Minibinder mutations against a Xanthomonas DUF6434 protein

The target is a DUF6434 domain-containing protein from Xanthomonas.

Target sequence: MRDTHEDPSSASGHVRFDWHSDPITRATPVDEHYRNTQNVRRFLVTMCGDGFAFDRAFMAWIRNGVAKTMGDVADEWRRRHTSNVPT

Starting minibinder: SNVDYEKIEYDDLSYEDQKYYDDAMDALMGYVLKDLSADEILSRLLKRYSKSATKAAFNKYKKEMKQ

A model of the two together, with the target as the first chain:
């Protein structure tokens, strides 16, 4: 939980990735601090287009830790929902 | 001047409650995976998060499920 693990302040100099506000890219690692934030939702909507939604199968897959990066997450959602045209 | 909890959204929240919203949304999705009822999910979220953040997260989830 955020209230016991981190403060995004720069007090100690090294800052953990902030899933609430830091820019997400395809290279962003999916780590143990991953959260289903609005920041993440915006990224996935952008990458996957309309029709993106968290469903039970996909949420379980993310929580199993199989994905290495957020690019992997977006690509897997698109793979499962191939009705979208990637132009 | 009443807060309309049935329509409250992320942008209506204080900065602090926006952070609670993200945690509440993550927890909500976990409870959905456990097949908890909507009433049980709401009850559990209200124990840990503000009412404003909880309702905003719940409203967003409901809108997404309609799409």
């Amino acid at each position: 939980m955020r209230d016991t693990h981190e403060d995004p302040s720069s007090a100690s100099g090294h800052v953990r990735f902030d899933w609430h506000s830091d820019p997400i890219t395809r290279a962003t690692p999916v780590d143990e601090h991953y959260r289903n934030t609005q920041n993440v939702r915006r990224f996935l909507v952008t990458m996957c287009g309309d029709g993106f939604a968290f469903d039970r199968a996909f949420m379980a897959w993310i929580r199993n830790g199989v994905a290495k990066t957020m690019g992997d997450v977006a690509d897997e959602w698109r793979r499962r929902h191939t009705s979208n045209v990637p132009t | 001047s009443n807060v309309d909890y049935e329509k409250i959204e992320y942008d209506d929240l204080s900065y602090e409650d926006q952070k609670y919203y993200d945690d509440a949304m993550d927890a909500l999705m976990g409870y959905v995976l456990k097949d908890l009822s909507a009433d049980e999910i709401l009850s559990r979220l209200l124990k840990r998060y503000s009412k404003s953040a909880t309702k905003a997260a719940f409203n967003k989830y409901k809108k997404e499920m309609k799409q």

All structures and changes in binding described here are computed, not measured.

1. D22N/L33M/E64Q. Binder Asp22 hydrogen-bonds to target His20 and the Gln38 backbone, Leu33 lies against target Arg56, Met59 and Ala60, and Glu64 forms a salt bridge with target Arg41. Predicted affinity is lower, so the starting design remains the incumbent. The mutant cannot be placed reliably on the target. Losing two negative charges may hurt on this arginine-rich surface, but the three effects cannot be separated.

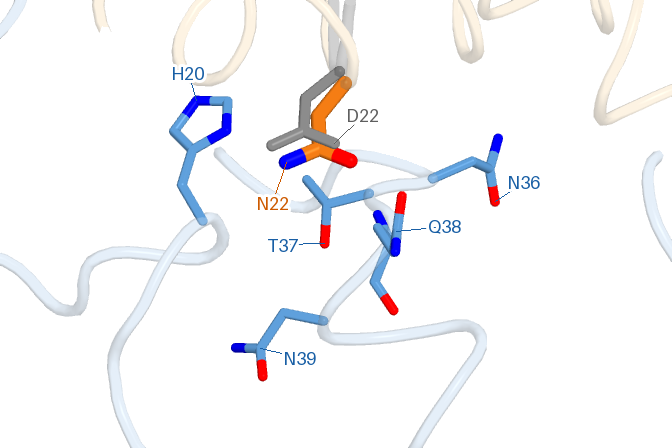
D22N overlaid on the incumbent's pose, with the old side chain gray, the new one orange, and target His20, Thr37, Gln38 and their neighbours blue. Dashes in these pictures mark polar contacts in a single prediction; the text counts only contacts that most of the models share.

2. Q67N. The binder's C-terminal Gln67 has no lasting contact with the target. Shortening it leaves predicted affinity essentially unchanged, and the incumbent stays. Asn67 is equally unengaged, and a new salt bridge from binder Asp23 to target Arg35 brings no evident benefit.

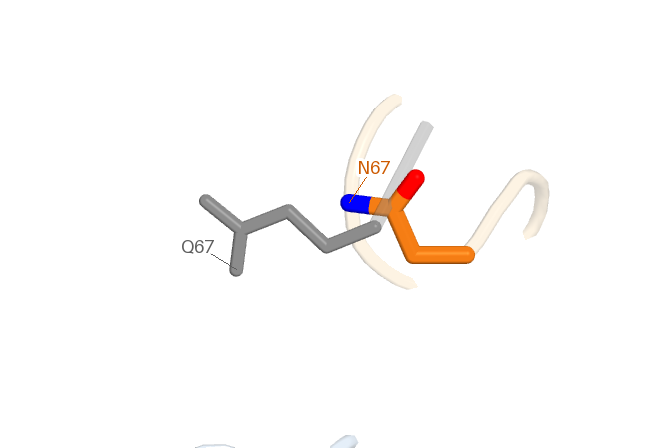
Q67N, with no target residue near enough to show.

3. R48A. Arg48, in binder helix 2, makes no persistent target contact. With alanine here, predicted affinity is lower and the mutation is dropped. The binding mode becomes uncertain, and the contacts do not explain why.

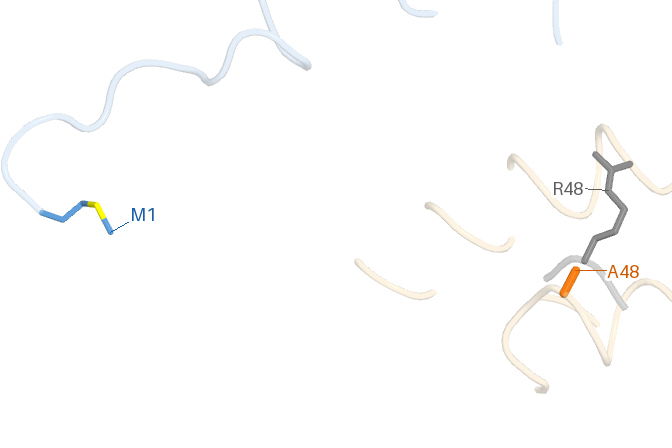
R48A beside target Met1.

4. R48Y. The same binder arginine becomes a large aromatic residue. Predicted affinity is again lower than the incumbent's, with no dependable pose. Since both a small and a bulky replacement do worse, the arginine's charge or its role within the binder may matter.

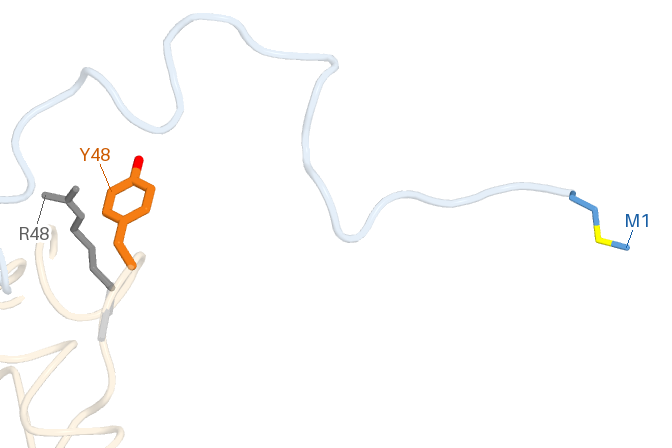
R48Y beside target Met1.

5. M29W. Met29, in binder helix 1, rests against target Asn36, Phe54 and Met59. Predicted affinity is much higher, and this mutant becomes the incumbent. Trp29 contacts target Phe54, Asp55 and Met59. Its broad, rigid ring probably covers the hydrophobic Phe54 and Met59 patch better than a flexible methionine does.

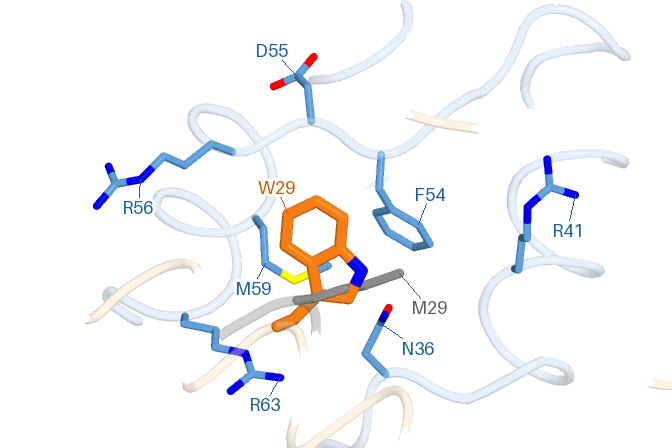
M29W among target residues including Asn36, Phe54, Asp55 and Met59.

6. M25Y/W29M/M65F. Binder Met25 grazes target Asn36, Trp29 covers the hydrophobic patch, and Met65 in helix 3 just reaches target Phe54. The combination has much lower predicted affinity and is discarded. No reliable pose emerges. Giving up the tryptophan is a likely cause, though either new aromatic ring could contribute.

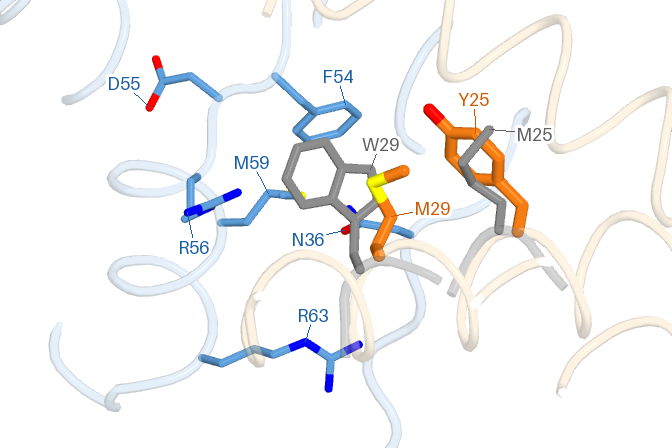
W29M and M25Y, with target residues including Asn36, Phe54 and Met59.

7. E64M. Glu64, in binder helix 3, pairs with target Arg41. An uncharged methionine makes predicted affinity much lower, so the glutamate stays. Met64 only brushes target Phe54, and the binder shifts, losing the hydrogen bond from Asp22 to target His20 and the packing of Leu33 against target Arg56. The salt bridge appears to help hold the whole binder in register.

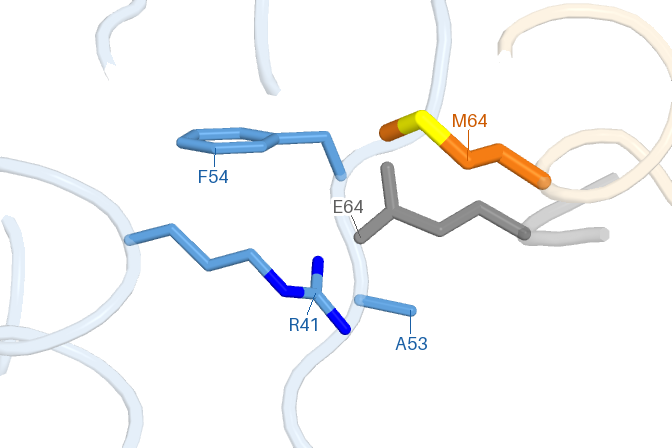
E64M with target Arg41, Ala53 and Phe54.

8. D22T. Asp22, in binder helix 1, sits against target His20 and Thr37 and hydrogen-bonds to His20 and the Gln38 backbone. Predicted affinity is much lower than the incumbent's, and the mutant's placement is unclear. Neutral, branched threonine probably cannot reproduce the carboxylate's two hydrogen bonds.

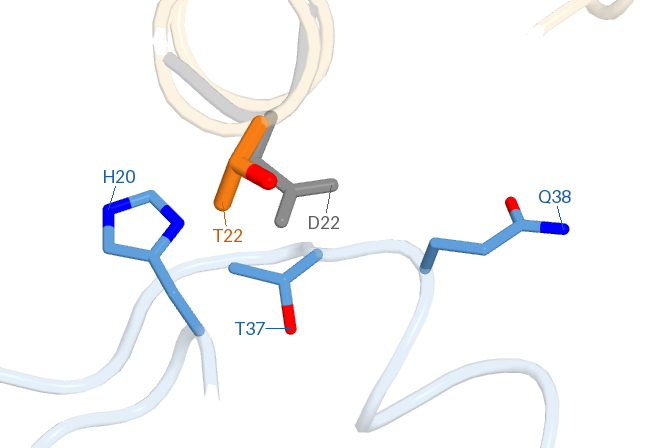
D22T overlaid on the incumbent's pose, with target His20, Thr37 and Gln38.

9. D22M. The same hydrogen-bonding binder aspartate becomes a longer, nonpolar residue. This too gives much lower predicted affinity, and Asp22 is retained. There is no trustworthy pose to inspect, but the two substitutions suggest that neither a hydroxyl nor hydrophobic bulk can stand in for the carboxylate.

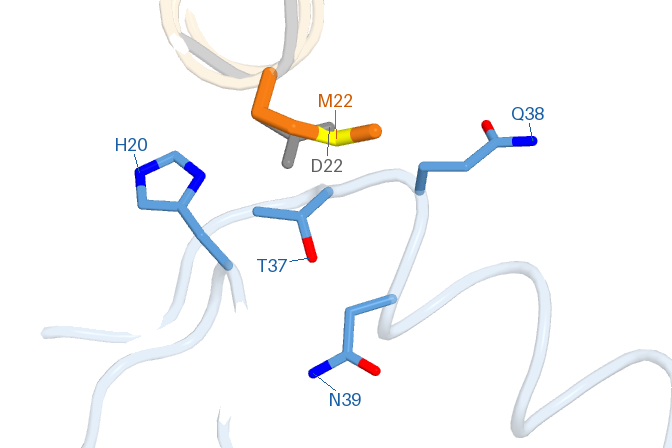
D22M overlaid on the incumbent's pose, with target His20, Thr37, Gln38 and Asn39.

10. W29M/A57V/M65F. Binder Trp29 contacts target Phe54, Asp55 and Met59; in helix 3, Ala57 has no regular target partner and Met65 skims target Phe54. The incumbent holds, as predicted affinity is much lower. The mutant has no well-defined binding mode. It shares W29M/M65F with mutant 6, which casts suspicion on that pair and leaves the effect of A57V unknown.

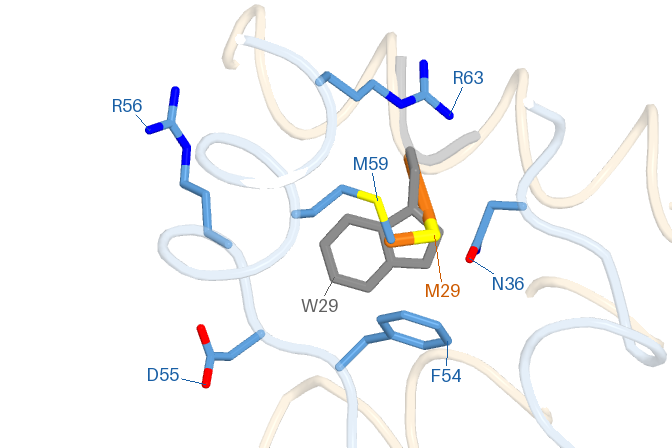
W29M overlaid on the incumbent's pose, with target residues including Phe54, Asp55 and Met59.

11. Y21H/D35S/E64D. Binder Tyr21, in helix 1, lightly touches target Gln38, while loop residue Asp35 and helix 3 residue Glu64 form salt bridges with target Arg56 and Arg41, respectively. Predicted affinity is higher, and all three mutations join Trp29 in the incumbent. His21 makes no stable contact, and Ser35 hydrogen-bonds to target Arg56. Asp64 keeps the salt bridge and also nestles against target Ala53 and Phe54. Elsewhere, binder Asp11, Tyr15 and Lys19 gain contacts with target Arg42, Asp18 and His20, respectively. Binder Lys60 no longer crowds the like-charged target Arg41, though Asp26 loses a backbone hydrogen bond with target Arg63. The shorter acid at position 64 may seat the binder better, but this mutant alone cannot assign the credit.

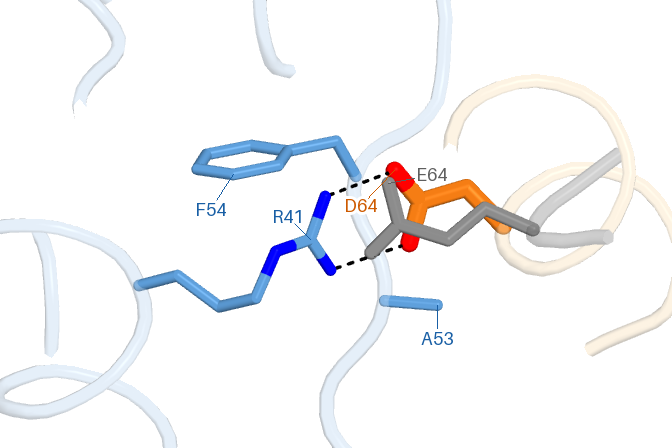
E64D with target Arg41, Ala53 and Phe54.

12. M65F. Binder Met65 makes only glancing contact with target Phe54 and Asp55. Phenylalanine gives much lower predicted affinity and is not kept. The ring leans on target Arg56, which loses its hydrogen bond to binder Ser35. Binder Asp64 also parts from target Ala53, and Lys60 again approaches target Arg41. The stiff ring seems to disturb more than its new contact repays.

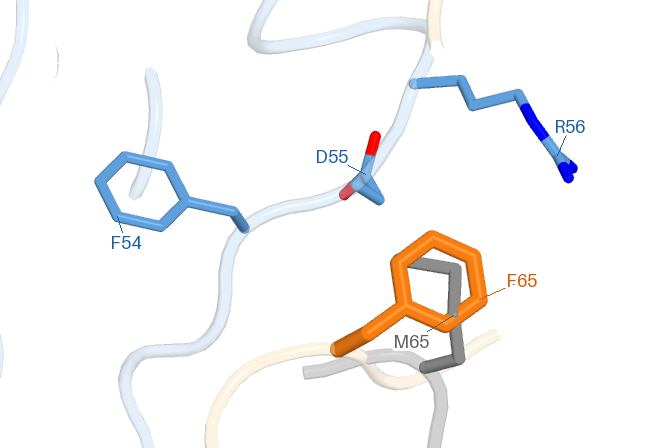
M65F with target Phe54, Asp55 and Arg56.

13. M25Y/D64E/M65F. Binder Met25 grazes target Asn36, Asp64 engages target Arg41, Ala53 and Phe54, and Met65 brushes target Phe54 and Asp55. Against the incumbent, predicted affinity is much lower. Tyr25 packs against target Asn36, Phe65 meets target Asp55 and Arg56, and binder Tyr15 gains a hydrogen bond to target Ser21. Glu64 holds target Arg41 but loses Ala53 and Phe54. M65F, costly by itself, could account for much of the decline.

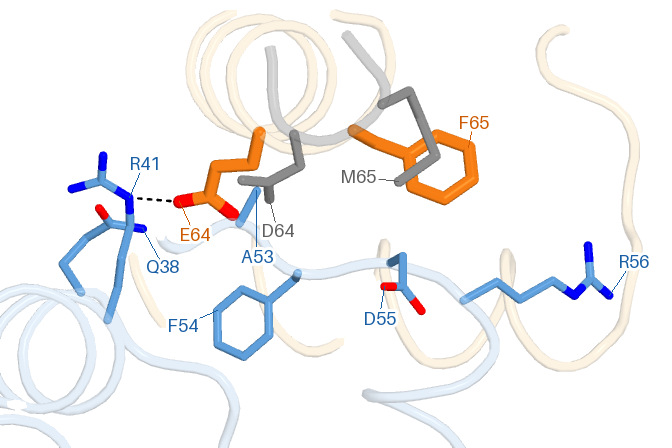
D64E and M65F, with target residues including Arg41, Ala53, Phe54 and Arg56.

14. H21Y/W29M/D64E. Binder His21 has no steady partner, Trp29 lies on target Asn36, Phe54, Asp55 and Met59, and Asp64 pairs with target Arg41. Restoring the three starting residues makes predicted affinity much lower, and the incumbent stands. The pose is unresolved, as in the other mutants carrying W29M, so loss of the tryptophan is a plausible main cause.

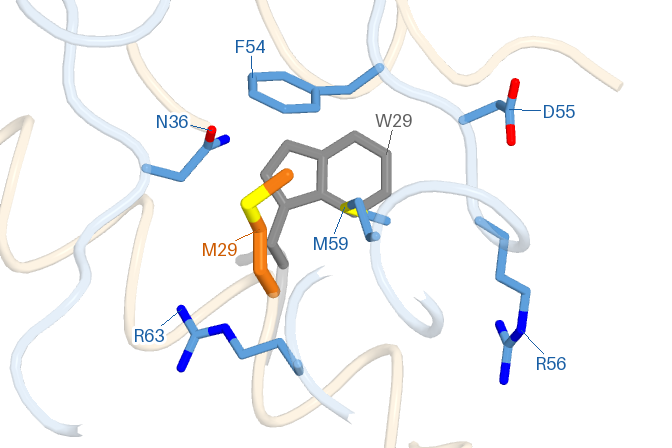
W29M with target residues including Asn36, Phe54, Asp55 and Met59.

15. Y15R/V32A/L33E. In binder helix 1, Tyr15 hydrogen-bonds to target Asp18, Val32 rests on target Arg56, and Leu33 contacts target Met59, Ala60 and Arg63. Predicted affinity is much lower, and none of the mutations is adopted. No clear pose results. Trimming the valine and putting a charge against nonpolar target residues probably spoils the packing, although replacing the tyrosine may also count.

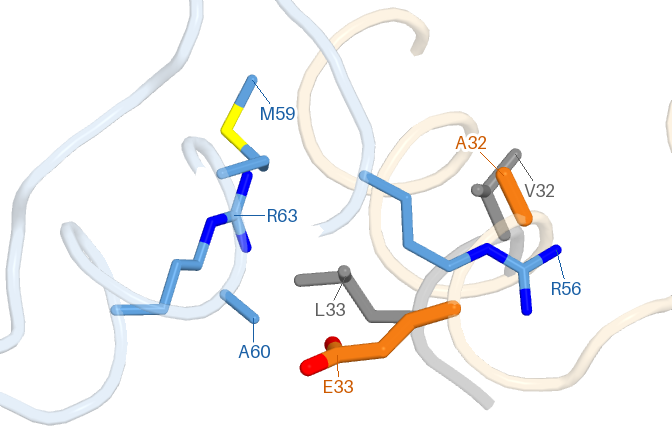
L33E and V32A overlaid on the incumbent's pose, with target Arg56, Met59, Ala60 and Arg63.

16. D64E. Binder Asp64, which pairs with target Arg41 and touches Ala53 and Phe54, is lengthened by one methylene. Predicted affinity is lower, so aspartate stays. Glu64 keeps those contacts and adds a hydrogen bond to the target Phe54 backbone, so the contacts do not explain the result. The shorter side chain may cost less to immobilize, and the comparison suggests that E64D contributes to the gain in mutant 11.

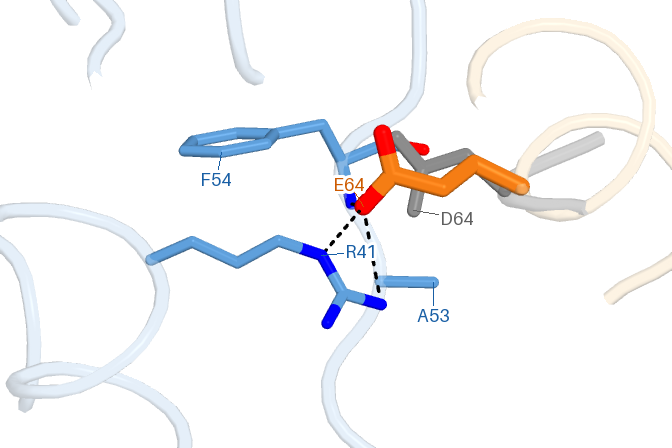
D64E with target Arg41, Ala53 and Phe54.

The best design overall is mutant 11, which carries Y21H/M29W/D35S/E64D and has much higher predicted affinity than the start.

Final sequence: SNVDYEKIEYDDLSYEDQKYHDDAMDALWGYVLKSLSADEILSRLLKRYSKSATKAAFNKYKKDMKQ

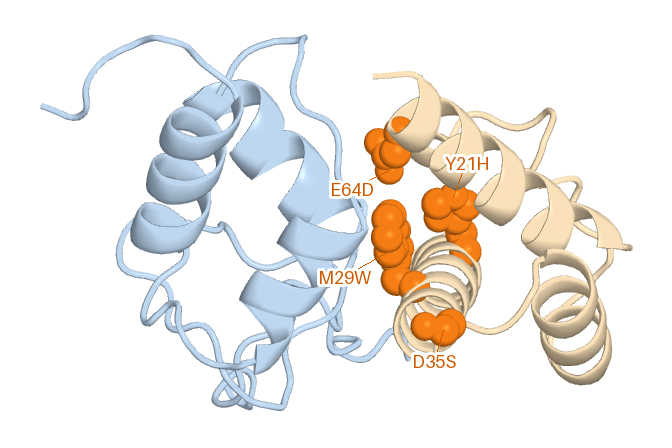
The final complex, with the target pale blue, the binder pale orange and the side chains of Y21H/M29W/D35S/E64D as orange spheres.

The predictions favor a binder that covers target Phe54 and Met59 with a large aromatic residue, Trp29, and places acids on the polar surface nearby. Single mutations support aspartate at binder position 22, facing target His20 and the Gln38 backbone, and an acid at 64, preferably aspartate, facing target Arg41. In the modelled complex, binder Asp11, Asp23 and Asp26 pair with further target arginines, while Val32 and Leu33 extend the nonpolar packing, though none of these is tested alone. The predictions disfavor neutral replacements at binder positions 22 and 64, methionine at 29, phenylalanine at 65, and alanine or tyrosine in place of Arg48, even though that arginine has no lasting contact with the target.